Q: A proline sits in a loop just beyond a helix, at a site on a YCII-related domain-containing protein from Actinomycetota. The target sequence, possibly one domain of that protein, is: MKYMLIMRATQEAAEASQEMDFEEIINAMGAYNESLMDAGVLLAGEGLADAEEGFVVDFDAETPIVTDGPYGETHELFNGFWILEVASKEEAAQWASRAPLGPGSKLEVRRVTDECDFADFADNEYVQKEEGWREEQAARAEGKGAGGKG

The minibinder starts as: SKRERDLEFVAEVLEEHREKFRGIAEFFYDLYPDSPREFEEKLREMFEALAVGYLIYFAGKGVDKEVLKEAKKRLLELFEELFEEVKEEKQ

This is the structural model for those sequences.
């Protein structure tokens, strides 16, 4: 089962982190990432650049509108994420609860949809294609990582 | 004084959150069942990481920089105490 851990912080916590030694923050996140890798549960994990570097594409209008900077997230900053492969919701909660985060930070934990969520639609062309694409991409990654045995 | 109030605030948080820190130590003790040395190294790394998270919190609450240095020291001392307690209980 895959779970996304969405790291959010209040603006107060985000501003306070700028006063910390950035290398210490890198090391803290790295240590957590390494423990996830050692346990074999880490599928992906990335920090995000400042929201001011981003932009929003809004589809409310007839033609999509692009607006620079953050929109709708200014008081709960989305700073990074993990995707974990775990056996259960309870295991996801255990890992989330052990993240090296203090008060003022939050992890929003969401299950990533997979083939089981589309079981009633197993005959759908795109459900089958997407499953095949994921299997093909995984096989390519493993084949490249396996190296030459010949 | 502000220093005294900041130190008192830090002490309150550490006491209030002590069981959280113990739970983390217990979780990581079980994570490395085949290598006691690797367990100790990784747990210490995770406790150092957790200390950063708490220092960010304390800084955000306006705790003075001199008190942050003392808070870091107290966090790491508490973590070592909890680490040894969990090791003794799990033997």
């Amino acid at each position: 089962m895959k779970y996304m851990l969405i790291m959010r912080a209040t603006q107060e916590a985000a501003e306070a982190s700028q006063e910390m030694d950035f290398e210490e923050i890198i090391n803290a996140m790295g240590a957590y990432n390494e423990s996830l890798m050692d346990a074999g549960v880490l599928l992906a994990g990335e920090g995000l650049a400042d929201a001011e570097e981003g932009f929003v594409v809004d589809f409310d209008a007839e033609t999509p509108i692009v607006t620079d900077g953050p929109y709708g997230e200014t008081h709960e900053l989305f700073n990074g994420f993990w995707i974990l492969e775990v056996a259960s919701k309870e295991e996801a909660a255990q890992w989330a609860s052990r993240a090296p985060l203090g008060p003022g930070s939050k992890l929003e934990v969401r299950r990533v949809t997979d083939e089981c969520d589309f079981a009633d639609f197993a005959d759908n062309e795109y459900v089958q294609k997407e499953e095949g694409w994921r299997e093909e991409q995984a096989a390519r990654a493993e084949g490249k990582g396996a190296g030459g045995k010949g | 004084s502000k220093r005294e109030r900041d130190l008192e605030f830090v002490a309150e948080v550490l006491e209030e959150h002590r069981e959280k820190f113990r739970g983390i130590a217990e979780f990581f003790y079980d994570l490395y069942p085949d290598s006691p040395r690797e367990f100790e190294e990784k747990l210490r790394e995770m406790f150092e990481a957790l200390a950063v998270g708490y220092l960010i919190y304390f800084a955000g609450k306006g705790v003075d920089k001199e008190v942050l240095k003392e808070a870091k020291k107290r966090l790491l001392e508490l973590f070592e105490e909890l680490f040894e307690e969990v090791k003794e209980e799990k033997q």

How do they meet?

A: That proline, target P100, lies against binder M46, A49 and L50, all on helix 2. Binder helix 1 rests on target Q94, W95 and R98, while binder lysines pair with acidic target residues. Nothing here is measured, as all structures and effects on binding are computed predictions. Each mutant is compared with the parent sequence, the best design up to that point.

Q: What does M46D do?

A: It ranks lower. The binder's methionine lies against target A31, Y32 and P100, whereas aspartate forms a hydrogen bond with target S35 and a salt bridge with R98. Binder A49 and L50 also lose their packing with the proline, so the polar links seem a poor trade for nonpolar contact.

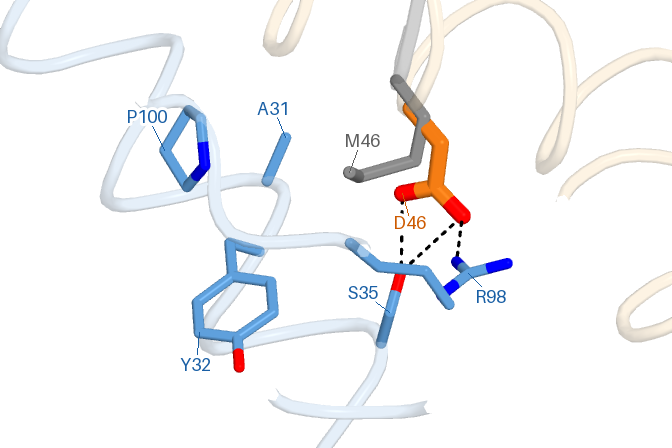
Binder M46D is shown with the old side chain in gray, the new in orange, and target A31, Y32, S35, R98 and P100 in blue. The close-ups each come from a single predicted structure, whose polar contacts are dashed; a bond that most other predictions lack is treated as absent in the text.

Q: How about I24R/K61D/K72E?

A: Predicted affinity falls sharply, and the mutant cannot be placed reliably. In the parent sequence, binder I24 grazes target R98, binder K61 grazes target E12, and binder K72, on helix 3, pairs with target E24. Each replacement could bring like charges together, though none can be blamed individually.

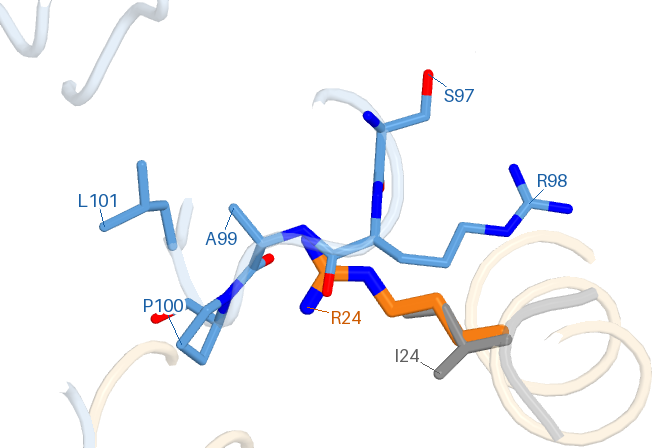
Binder I24R is overlaid on the parent's pose near target S97, R98 and P100.

Q: And K20Q/A49G?

A: This mutant ranks higher and becomes the parent sequence. On helix 1, binder K20 gives up a hydrogen bond to the backbone of target L101, and glutamine finds no lasting partner. Glycine only brushes target E24, A28 and P100, where alanine sat against A28 and P100. These contacts do not explain the gain.

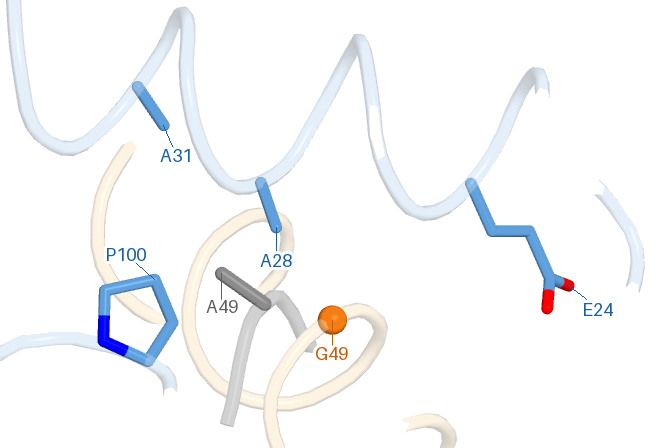
Binder A49G appears with target E24, A28, A31 and P100.

Q: What comes of F28R/Y57R/K72Q?

A: It ranks far lower, with no dependable binding arrangement. The replacements remove binder F28's ring from target S35, W95 and R98, binder Y57's ring from target P103, and the charge that pairs with target E24. Any of these losses could matter.

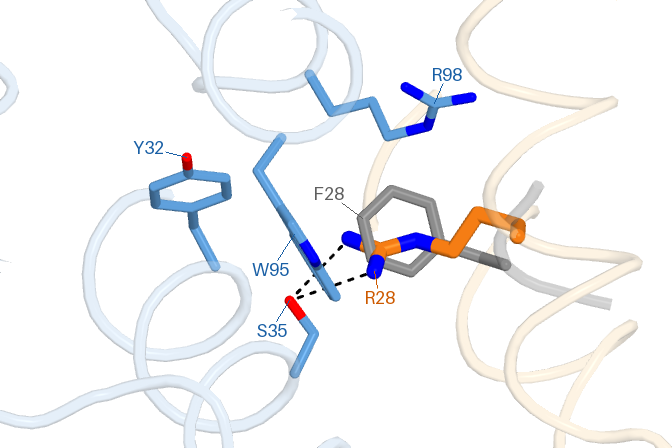
Binder F28R is drawn beside target Y32, S35, W95 and R98.

Q: Where does I24E/K42D land?

A: It ranks far below the parent sequence. Binder K42, on helix 2, forms salt bridges with target E34 and D38, while aspartate holds no contact and is plausibly repelled. Binder position 24 also loosens against target R98, so the cost may be shared.

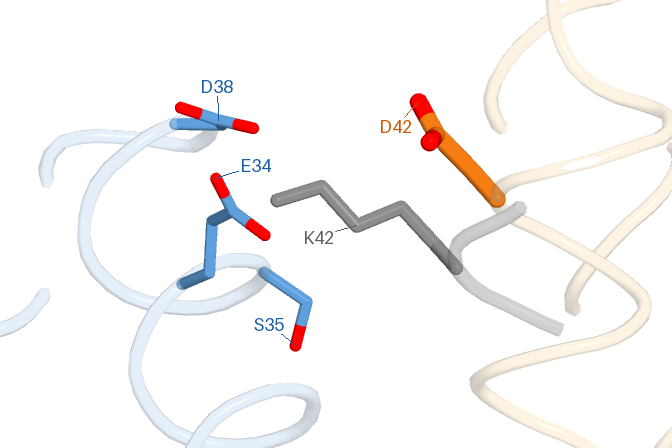
Binder K42D is shown near target E34, S35 and D38.

Q: What about F27T/K42Y?

A: Predicted affinity falls steeply, and no trustworthy pose emerges. Threonine is probably too small to cover target Q94, W95 and R98 as binder F27 does, and tyrosine offers no positive charge to target E34 and D38.

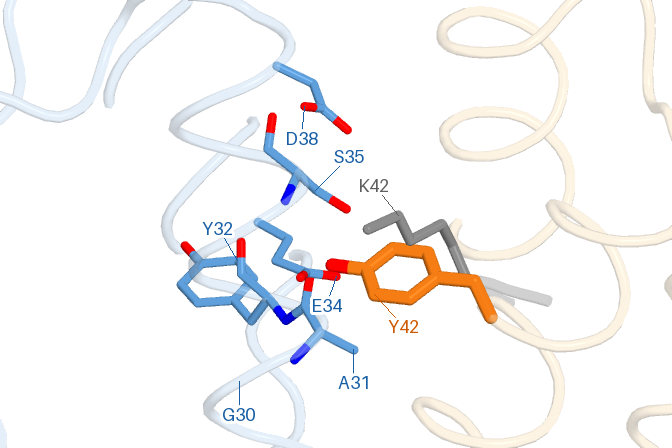
Binder K42Y is superimposed on the parent's pose beside target A31, E34 and D38.

Q: How does M46I fare?

A: Predicted affinity rises, and M46I joins the parent sequence. Isoleucine meets target A31, Y32 and P100 just as methionine does, while binder F28 loses touch with target W95. The stiffer, branched side chain may suit this nonpolar patch, but the contacts show no clear cause.

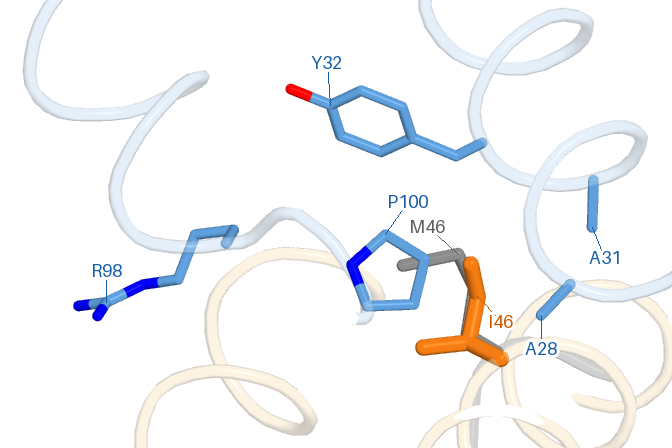
Binder M46I sits among target A31, Y32 and P100.

Q: What happens with I46M/G53A/R74L?

A: The rank is about the same, so the parent sequence stays. The restored methionine adds target A28 to that position's contacts, and binder F28 gains target Y32, W95 and R98, but binder K72 loses its salt bridge. Binder position 53 still skims target G102, and position 74 has no steady partner either way. Gains and losses may cancel.

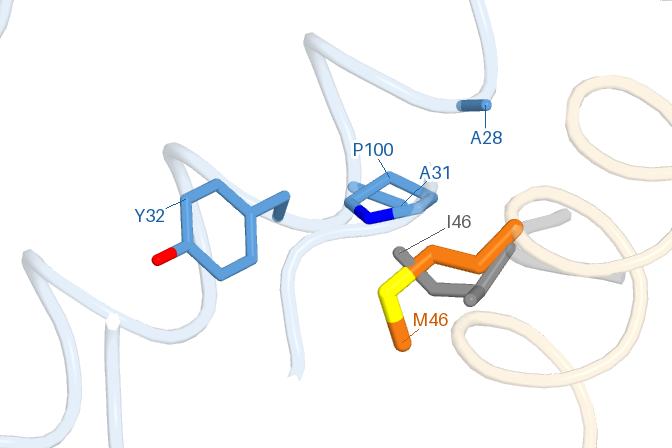
Binder I46M is pictured with target A28, A31, Y32 and P100.

Q: And with E45A/L50K/I56M?

A: Predicted affinity holds roughly level, and nothing is kept. Along binder helix 2, A45 only grazes target A31, where glutamate leaned on N27 and A31. Binder K50 exchanges leucine's packing against target P100 and L101 for hydrogen bonds to the backbone of S97, A99 and L101. Binder M56 retains target S17 and M20 but loses A13 and A16. The new bonds may offset the thinner packing.

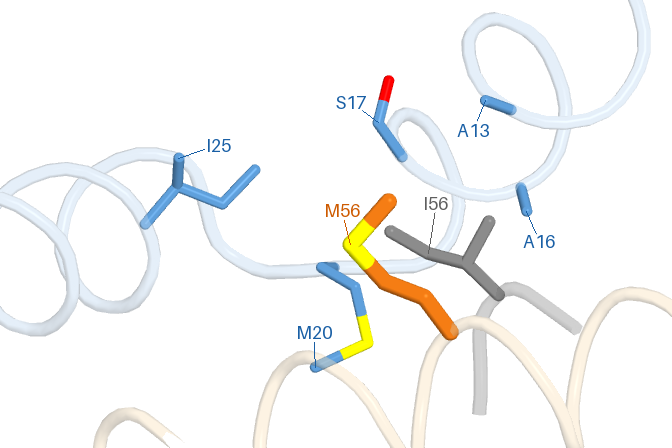
Binder I56M appears beside target A13, A16, S17 and M20.

Q: What does I56S do alone?

A: The mutant ranks lower. Isoleucine spans target A13, A16, S17 and M20, while serine reaches only A16 and M20. Binder L55 also parts from target M20, and binder K72 from target E24. This largely nonpolar surface appears to prefer a bigger, more hydrophobic side chain than serine.

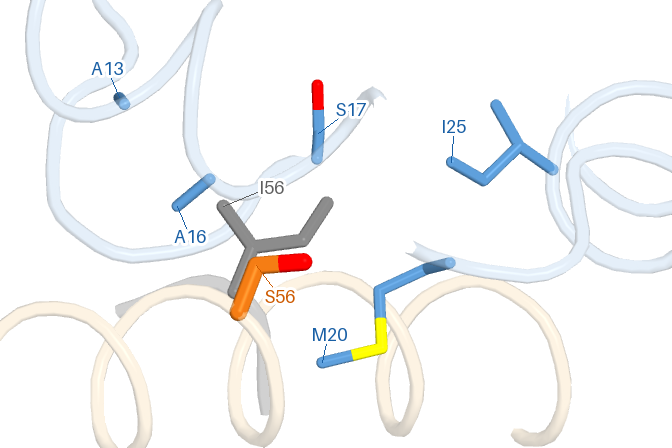
Binder I56S is drawn with target A13, A16, S17 and M20.

Q: How about F27E/I56F/G60N?

A: It ranks much lower, and its placement is uncertain. Glutamate removes the binder ring that covers target Q94, W95 and R98, while phenylalanine and asparagine both add bulk near target A16. Lost packing, crowding or both could be responsible.

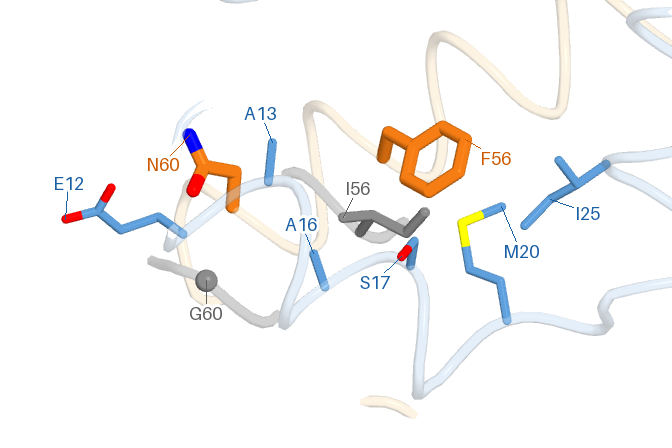
Binder I56F and G60N are shown near target A13, A16, S17 and M20.

Q: What is the effect of L50F?

A: Predicted affinity falls. Leucine rests on target P100 and L101, whereas the ring lies over R98, A99 and P100. Binder Y32 loses its hydrogen bond to target S35, and binder K42 its packing with target A31 and E34. A bulky, rigid ring at this loop may shift how the binder sits.

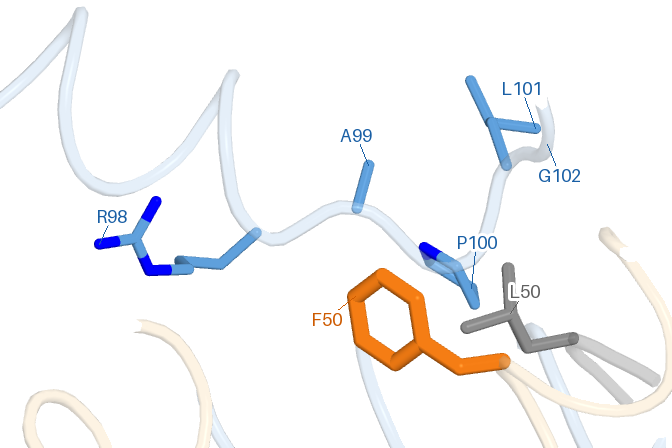
Binder L50F is pictured along target R98 through G102.

Q: And L31V/I46Y/L50Q?

A: This one ranks far lower. Binder position 31 lets go of target W95, and tyrosine keeps none of isoleucine's contacts with target A31, Y32 and P100. Glutamine stays on target P100 and hydrogen-bonds to the backbone of R98. Binder I24, F27 and F28 also shed contacts, suggesting that helix 1 is disturbed.

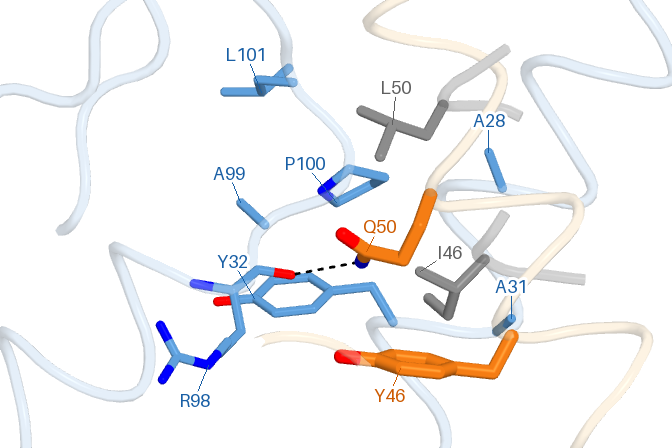
Binder L50Q and I46Y appear with target A31, Y32, R98 and P100.

Q: What about I46Y/I56S?

A: There is a large fall in predicted affinity. Tyrosine leaves target A31, lies against Y32, R98, A99 and P100, and hydrogen-bonds to the backbone of R98 and A99. Serine keeps only target S17, bonding to its backbone. Binder helix 1 again loses contacts, so tyrosine may be too large here, although I56S already carries a cost alone.

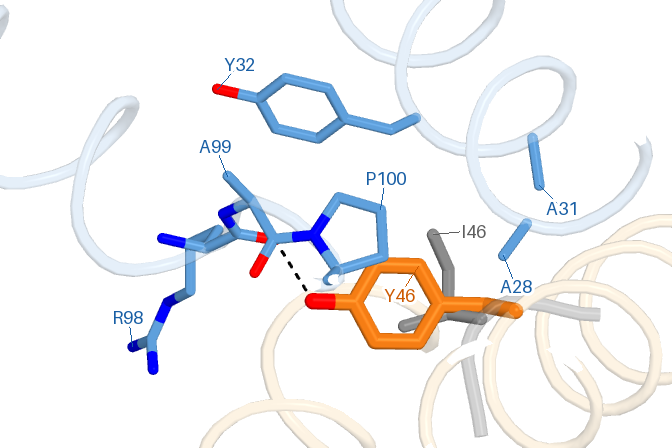
Binder I46Y is shown among target Y32, R98, A99 and P100.

Q: How does F28Y compare?

A: It ranks about level and is not kept. The ring moves from target S35 to R98, and binder I56 loses target A13. Either aromatic side chain seems acceptable here.

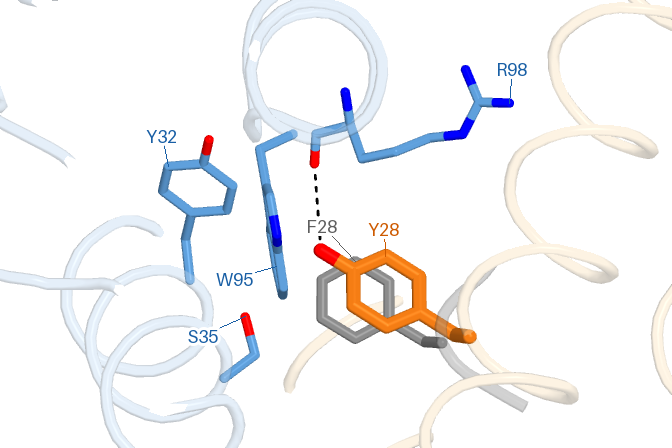
Binder F28Y is drawn near target S35, W95 and R98.

Q: What comes of E38N/L50V/A59W?

A: Predicted affinity is essentially unchanged, and the parent sequence stands. Asparagine removes a negative charge near target D38. Tryptophan settles against target A16 and E19, where alanine only brushed M20. Valine merely skims the target loop that leucine pressed against. Their separate effects are unresolved.

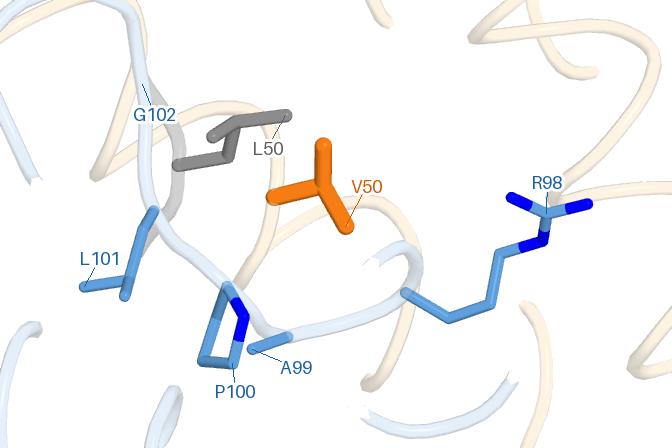
Binder L50V appears beside target R98, A99, P100 and L101.

Q: And P33G/L50V/K61H?

A: The mutant ranks higher, and all three replacements are kept. Valine only grazes target P100, giving up leucine's packing there and on L101. Binder positions 33, in a loop, and 61, on helix 2, hold no lasting target contact before or after. Elsewhere, binder F28 gains target R98, and binder L31 moves from target W95 to A39. The contacts give no clear explanation, and no single replacement can take the credit.

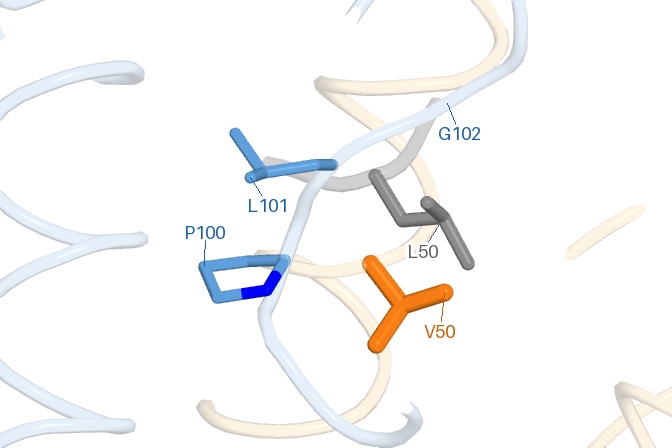
Binder L50V is shown with target P100, L101 and G102.

Q: Which design is best overall?

A: The one carrying K20Q/P33G/M46I/A49G/L50V/K61H, which ranks far higher than the start and has a confidently predicted interface. Its sequence is: SKRERDLEFVAEVLEEHREQFRGIAEFFYDLYGDSPREFEEKLREIFEGVAVGYLIYFAGHGVDKEVLKEAKKRLLELFEELFEEVKEEKQ

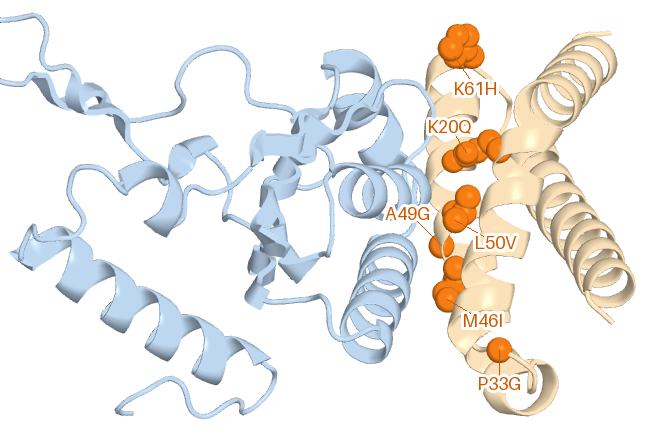
The whole final complex shows the target in pale blue and the binder in pale orange, with side chains that differ from the start as orange spheres.

Q: What does this target want from a binder?

A: The predictions favor aromatic rings on binder helix 1, with F27 against target Q94, W95 and R98, and phenylalanine or tyrosine at position 28. They also favor positive charges, with binder K42 facing target E34 and D38, and binder K72 facing target E24. The evidence against losing those rings and charges comes from combined replacements, so their individual weights are uncertain.

On binder helix 2, isoleucine is favored at position 46, though it is not among the final design's steady contacts. A medium-sized hydrophobic residue at binder position 56 suits target A16, S17 and M20. Binder V52 and L55 extend that packing, while binder Y54 and Y57 lie against target P103. Binder position 50 accepts leucine and, alongside other replacements, valine or lysine.

The predictions disfavor aspartate at binder position 46, phenylalanine at 50, serine at 56 and probably tyrosine at 46. New hydrogen bonds are no assurance of higher predicted affinity when they come at the expense of nonpolar packing.